Biochemist: How does a small protein cover a run of greasy helical surface while also satisfying the charges and backbone groups along its edges? That is the problem posed by this site on FliS, a flagellar secretion chaperone from Gammaproteobacteria.

The target sequence is: MSQFISSGRSNRYSTMQVANMYNYDALNEYQQIDIQSKVSNSTPHSLVSMLLQGVLDKLAKASGAIQRKDIAERGQAISESIRIIDNLRASLDLVSGGTIATGLASLYDYMERRLVEANAQSNEQIVEEVVTLINEIKSAWDTISTKQPQ

The starting minibinder, 68 residues long, is: EEEEDEEPEEIRRFRLFLRRLAGEDEVDEEEEEALEELEAENPDGPAGLARAMMRYDPEDGHLRIVAQ

Modelled complex:
Amino acid sequence: MSQFISSGRSNRYSTMQVANMYNYDALNEYQQIDIQSKVSNSTPHSLVSMLLQGVLDKLAKASGAIQRKDIAERGQAISESIRIIDNLRASLDLVSGGTIATGLASLYDYMERRLVEANAQSNEQIVEEVVTLINEIKSAWDTISTKQPQ
Amino acid sequence: EEEEDEEPEEIRRFRLFLRRLAGEDEVDEEEEEALEELEAENPDGPAGLARAMMRYDPEDGHLRIVAQ
């Protein structure tokens, strides 16, 4: 749910007591994904790249857990990967992003459905399918030069 | 539940677009036709990808990544 916003958004951790000057609401939103200090000290491009890498890291853990038949670790790793993908999907700009944004939303939705199936079947091949999809997004992202105003 | 083994055509076409943005040029004639259609809809592909993946907040003047 979107938080109440009295001034701006997306700011450093900080101070609900100085909220009339700054974005105390944005601080609360960013705690949910635990990247607040990274947003403050990183380019927007690198933040997306780090989220994509995070999915890859969790999927590698899931693959290893499948091989060891560790059901608890498999479920945890896949759940965490889905949560990151869901955050990426929620961050899409469906208004300004046009058909590229809707294409990404469809791709993220497909990935999540595939990962649910991978977990249900303990199927490493489906995990690798999603790894391939994430790598295609990340390769495109890392190749383009993001010339954002900030 | 639903058959998830077959990748939807929409997904396959979008993956071609991503690979083109990543600099891959190995496509056959059928794939090139699909790419031409997608590229016509997205003439500034790199900027479009950036715009799509990073929500810009005009009230704040900053790009942001949010959980919701």

Structural biologist: Every structure and binding effect we discuss is computed, and none is measured in a laboratory. Mutations are always in the binder, and each variant is made from the best design so far.

Biochemist: If P8W/I11D/E59Y/V66S were built, would it beat the starting design?

Structural biologist: Probably not; it is predicted to fall short. Binder I11 lies against target S106, L107 and Y110, whereas aspartate hydrogen-bonds to S106 and loses Y110. A charge may be unwelcome on that largely nonpolar patch, though the other mutations could share the blame. Binder W8 still meets target Y110, position 59 stays clear, and the backbone hydrogen bond from position 66 moves from target S91 to N87.

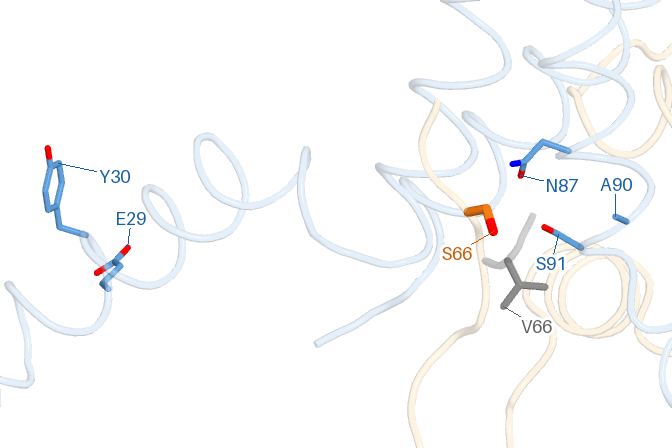
V66S is shown with the old side chain gray, the new one orange, and target residues including N87, A90 and S91 blue. The close-ups each come from a single predicted structure, whose polar contacts are dashed; some don't hold up in repeat predictions, and the text doesn't count them.

Biochemist: Does F17Y/R19S strengthen the binder's hold?

Structural biologist: No, predicted binding gets much weaker. Either ring at binder position 17 rests on target I100, but serine gives up the salt bridge from binder R19 to target E136, and the binder shifts. Losing that charge pair is a plausible cause.

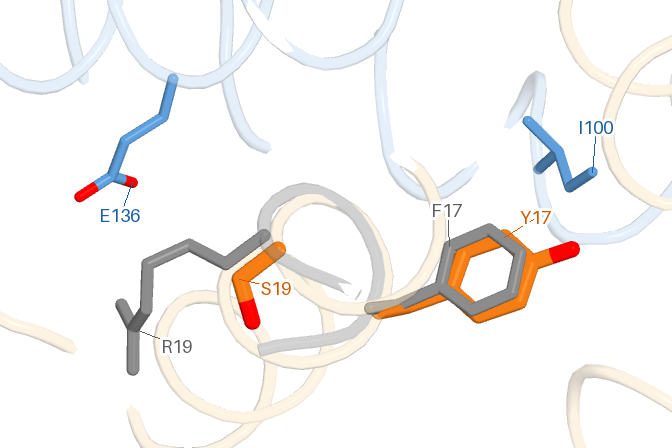
F17Y and R19S are shown with target I100 and E136.

Biochemist: Where does E7N/R19M/L21W/I65Y stand relative to the best design so far?

Structural biologist: Far behind in predicted binding. The variant cannot be placed reliably, so its contacts are unknown. Methionine cannot reproduce binder R19's salt bridge, but I can't separate that from the other mutations.

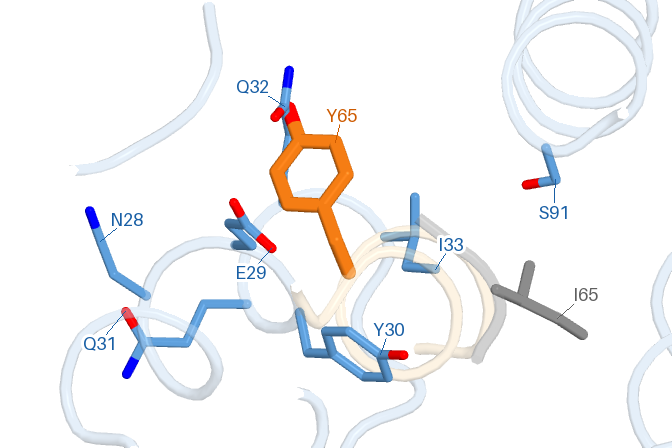
I65Y is shown near target Y30, I33 and S91, with the variant overlaid on the earlier design's pose.

Biochemist: Would you keep H62Q/I65G or drop it?

Structural biologist: Either way; predicted binding hardly moves, so we stay with the starting design. Binder position 62 has no lasting contact before or after. Glycine removes binder I65's packing against target L47 and V48, and in the shifted complex binder V66 loses its hydrogen bond to target S91. That suggests the tail contributes little as it stands.

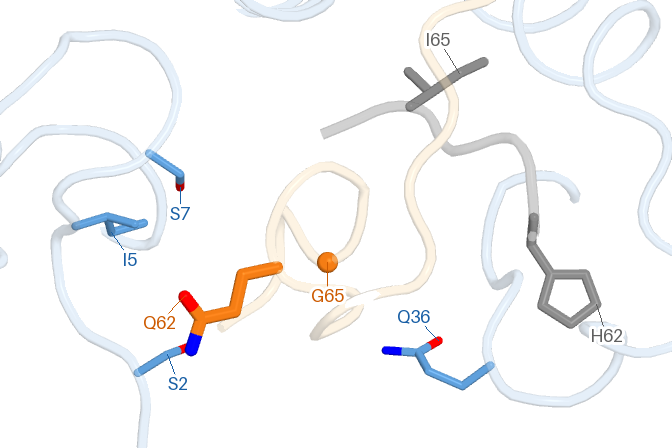
I65G and H62Q are shown with target S2, I5, S7 and Q36, with the old binder overlaid on the new pose.

Biochemist: Does N42K/D57Q/L63M/A67G push affinity up or down?

Structural biologist: Down, by the prediction. Binder N42 hydrogen-bonds to target T99, while lysine only leans on T99 and I100. Binder position 63 also leaves target P44, and neither 57 nor 67 holds a contact. A new hydrogen bond from binder R51 to the backbone of target S96 apparently doesn't compensate.

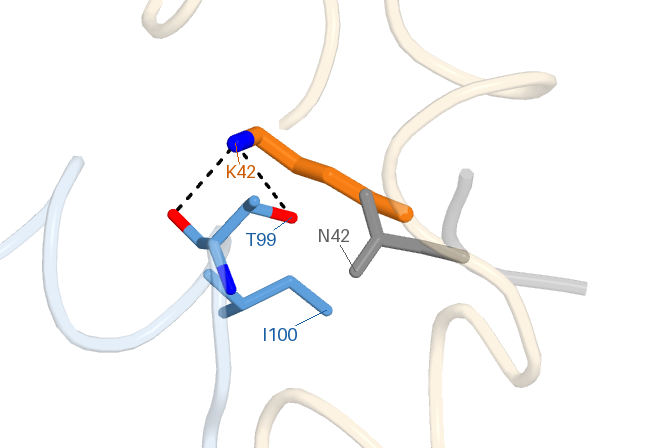
N42K is shown beside target T99 and I100.

Biochemist: Is binding diminished in the F14Y/R55H variant?

Structural biologist: Yes, it is predicted to fall sharply. Binder F14 nestles among target I100, G103, L104 and L107, but tyrosine reaches only T99 and G103, perhaps because its hydroxyl is costly to bury. Histidine also loses binder R55's hydrogen bonds to the backbone of target A90 and L92. Either loss could matter.

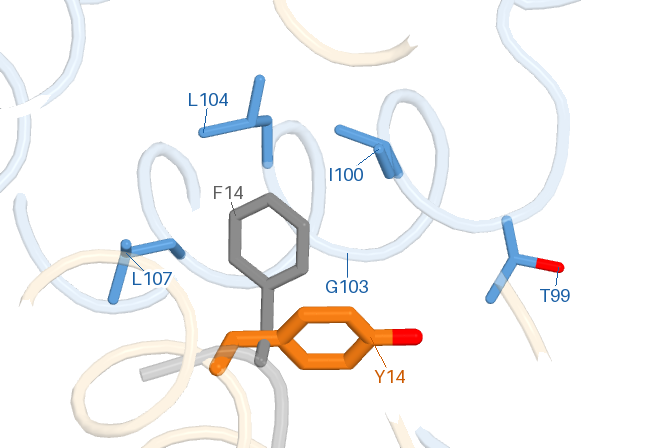
F14Y is shown among target T99, I100, G103, L104 and L107.

Biochemist: Would E4D/R15Y/A52P/Y56R, if made, outdo the best design so far?

Structural biologist: Probably not; it is expected to fall far short, and no dependable arrangement emerges. Originally, binder A52 makes a backbone-to-backbone hydrogen bond with target D93, and binder R15 pairs with target E136. Proline restricts the backbone and lacks an amide hydrogen, while tyrosine has no positive charge, so both interactions may suffer.

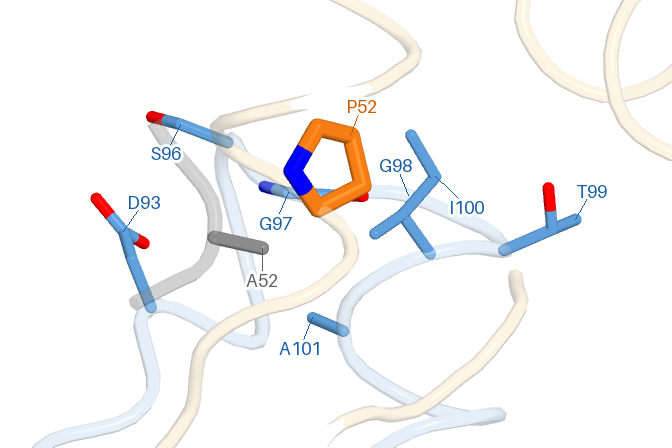
A52P is shown near target D93, I100 and A101, with the variant superimposed on the earlier design's pose.

Biochemist: Does E10V/A22L/E41Q/L49I tighten the grip on the target?

Structural biologist: No, modelled binding is far weaker, and the binder's position becomes uncertain. Beforehand, binder A22 sits against target S139 and A140, and binder L49 against target A140, W141 and I144. Extra bulk at 22 or branching near the backbone at 49 might spoil that fit.

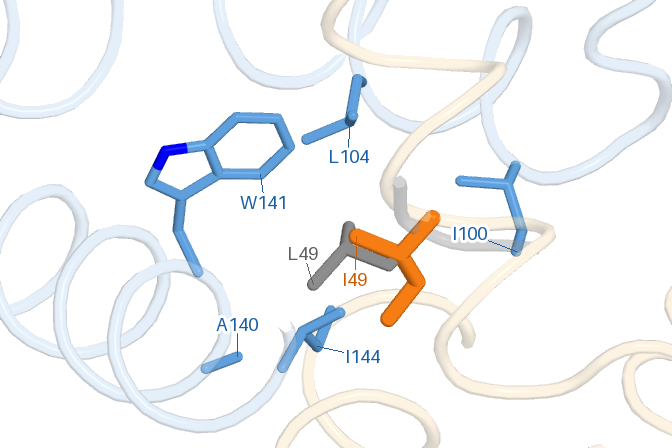
L49I is shown with target I100, L104, A140, W141 and I144.

Biochemist: How does R15K/L21R compare with the best design so far?

Structural biologist: It is predicted to trail by a long way, with no trustworthy complex to inspect. Lysine keeps binder R15's charge, but lacks the reach and broad guanidinium group that may suit target L133 and E136. Alternatively, L21R may bring an awkward charge to where leucine only grazes target A140 and T143.

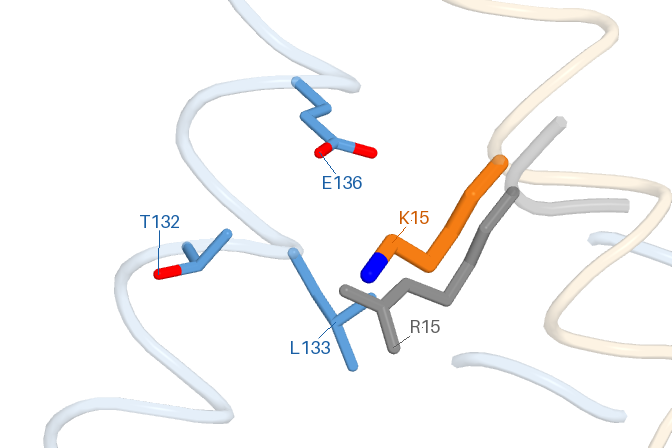
R15K is shown with target T132, L133 and E136.

Biochemist: Is V27P/N42E/A50P/D57T one to keep or to drop?

Structural biologist: Drop it; computed binding suffers badly. The contacts don't explain this. Binder E42 hydrogen-bonds to the backbone of target T99 and I100, binder P50 keeps target W141 and adds I144, and positions 27 and 57 stay off the target. Proline might strain the binder's third helix, but that is a guess.

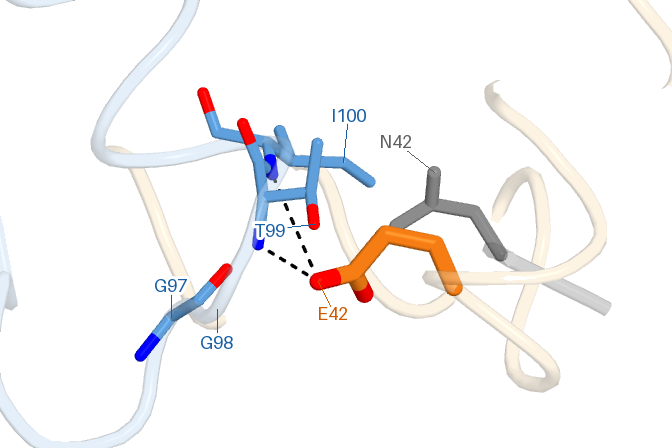
N42E is shown beside target G97, G98, T99 and I100.

Biochemist: Which way do you expect F14Y/L49I to move affinity?

Structural biologist: Steeply down, in the prediction, and the binder finds no convincing placement. Both original side chains sit in hydrophobic parts of the site, and each mutation has already appeared in a much weaker variant. I suspect both, though neither is tested alone.

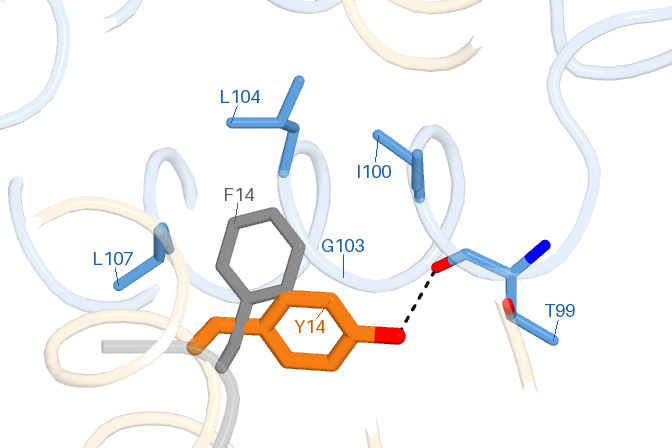
F14Y is shown with target T99, I100, G103, L104 and L107.

Biochemist: Does G48M/A52I reduce binding?

Structural biologist: Yes, predicted binding is greatly reduced. Binder G48 just brushes target I100, and binder A52 tucks against target I100 and A101. Larger side chains could prevent the close approach needed for the backbone bond to target D93, although the new geometry is too uncertain to confirm that.

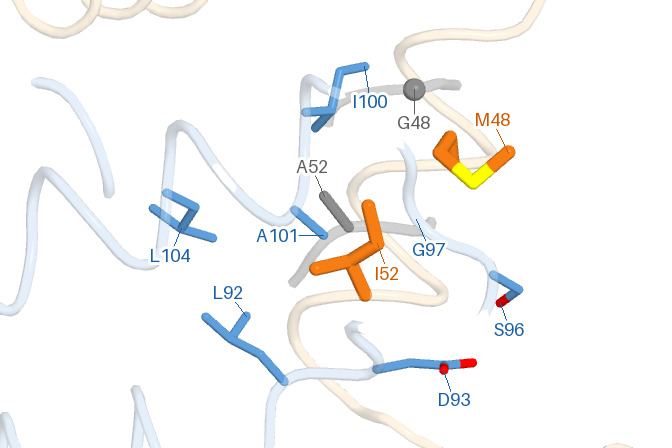
A52I and G48M are shown with target residues including D93, I100, A101 and L104.

Biochemist: Suppose A50Y/M54L/I65Y/A67F were built. Would it beat the best design so far?

Structural biologist: Most likely, yes; predicted binding improves, and all four mutations carry forward. Where binder I65 touches target L47 and V48, tyrosine spreads over V48, L51, L88 and S91 and hydrogen-bonds to N87 and S91. A ring with a hydroxyl suits such a mixed surface. Binder F67 covers target L47 and L51, which alanine doesn't reach.

As the binder settles differently, its Y50 extends from target W141 to H45 and I144, and its L54 keeps target P44 and W141 while its M53 takes over target V48. Broader aromatic packing probably helps, but the credit belongs to the group. I65Y also appears in an earlier, much weaker variant, so it guarantees nothing.

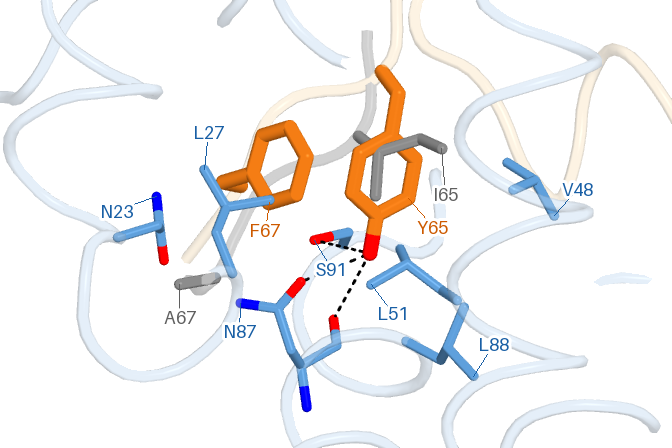
I65Y and A67F are shown with target residues including V48, L51, N87, L88 and S91.

Biochemist: Does D57T/F67A strengthen that design's hold?

Structural biologist: No, it is predicted to weaken greatly. Alanine abandons target L47 and L51, and as the binder moves, its R55 loses hydrogen bonds to the backbone of target S91 and L92. Binder position 57 has no stable contact either way, so the missing ring is the likelier cause, though D57T could act through the fold.

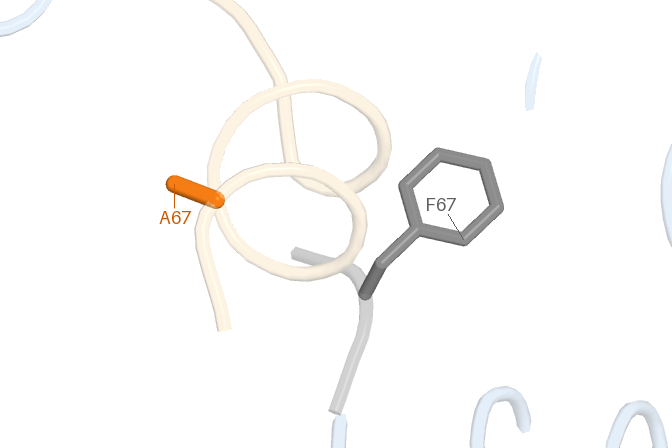
F67A is shown with the old binder overlaid on the new pose and no target residue near enough to draw.

Biochemist: Where would you place P8D/Y50M/M53W/L63K against the best design so far?

Structural biologist: Far behind, by the computation, which yields no credible docking. Binder M53 fits among target V48, L104 and W141, where rigid tryptophan may be too large. The variant also removes the binder's Y50 ring and puts a charge where its P8 meets target Y110, so there are several suspects.

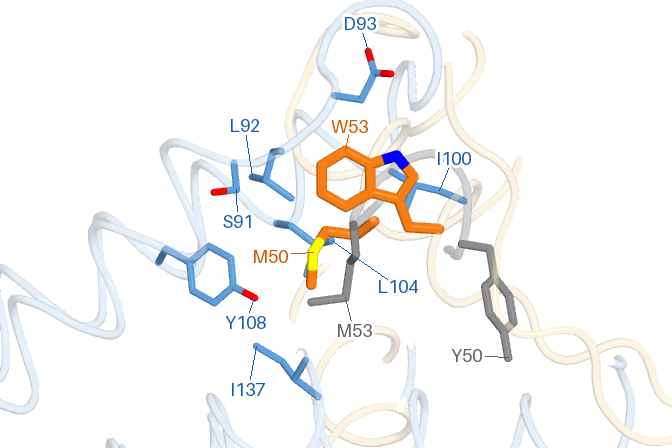
M53W and Y50M are shown near target L92, L104, Y108 and I137, with the variant overlaid on the earlier design's pose.

Biochemist: Would you keep or discard I11V/L63Y?

Structural biologist: Keep it; modelled binding improves, making this the best design so far. Binder V11 touches target S106, L107 and Y110 just as isoleucine does, and binder Y63, like leucine, only skims target P44, so the direct contacts don't explain the gain. Small adjustments elsewhere may contribute. Binder R51 gains a hydrogen bond to the backbone of target S96 and binder Y65 reaches target L47, though binder E41 loses its bond to target T99.

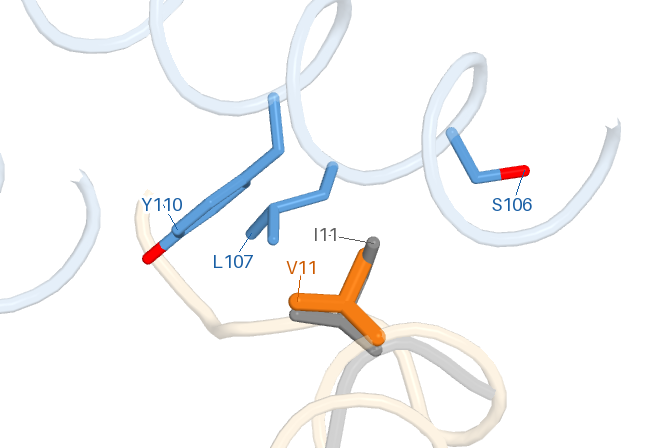
I11V is shown with target S106, L107 and Y110.

Biochemist: In your view, does A47E/L49F raise or lower affinity?

Structural biologist: Neither, it seems; predicted affinity is about level, so these aren't carried forward. Binder F49 keeps leucine's contacts with target A140, W141 and I144 and adds L104, and binder E47 newly reaches target P149. Meanwhile binder F67 loses target L51, which may offset those additions.

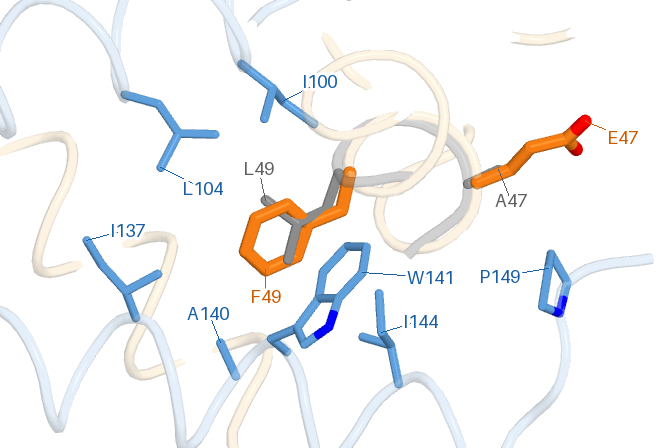
L49F and A47E are shown with target residues including L104, A140, W141, I144 and P149.

Biochemist: Is binding diminished with F14M/L54Q?

Structural biologist: Yes, heavily, according to the prediction. Binder M14 keeps target G103 and L104 but loses I100 and L107, and binder Q54 keeps target P44 but loses W141. The binder shifts, and although its F67 picks up target M50, thinner hydrophobic packing at both mutated positions plausibly outweighs that.

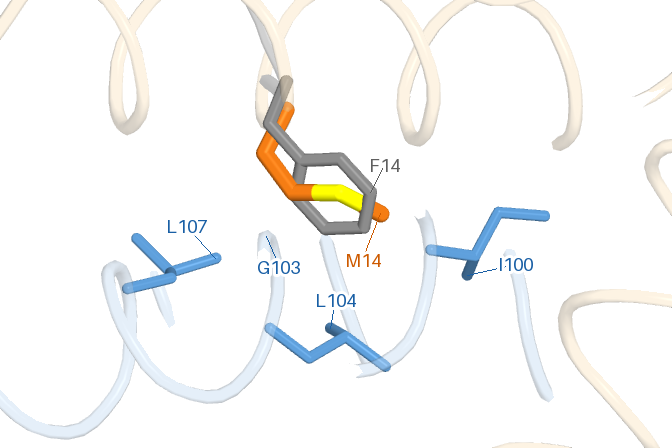
F14M is shown among target I100, G103, L104 and L107.

Biochemist: Which design comes out best overall?

Structural biologist: The one carrying I11V/A50Y/M54L/L63Y/I65Y/A67F, which is predicted to bind far better than the start, with a confidently modelled interface.

Its sequence is: EEEEDEEPEEVRRFRLFLRRLAGEDEVDEEEEEALEELEAENPDGPAGLYRAMLRYDPEDGHYRYVFQ

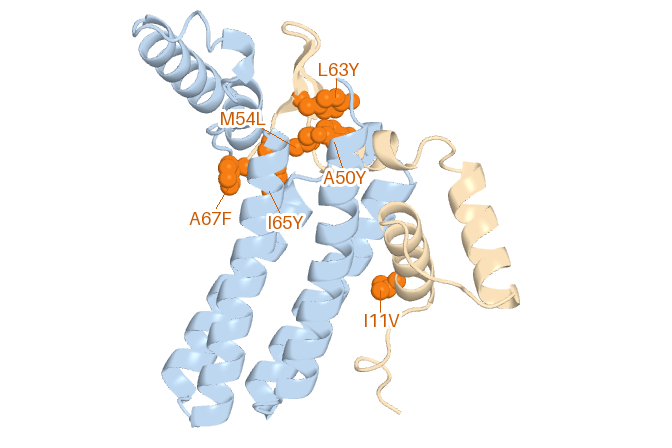
The whole final complex is shown with the target pale blue, the binder pale orange, and side chains that differ from the start as orange spheres.

Biochemist: So what does this target want from a binder?

Structural biologist: The predictions favor broad hydrophobic coverage, although grouped mutations make each position's role an inference. They favor phenylalanine at binder position 14 against target I100, L104 and L107, with a nonpolar residue at 11. Around target W141, the binder does well with leucine or phenylalanine at 49, tyrosine at 50, methionine at 53 and leucine at 54. Aromatic residues at 65 and 67 cover the patch around target L47 and L51.

At the polar edges, they favor binder R15 and R19 facing target E136, binder N42 bonding to target T99, and binder R55 reaching the target backbone at S91 and L92. A small alanine at 52 appears to leave room for the backbone bond to target D93. They argue against proline in the third helix, bulk at 48 and 52, losing those arginines, and added polarity at 11, 14 or 54.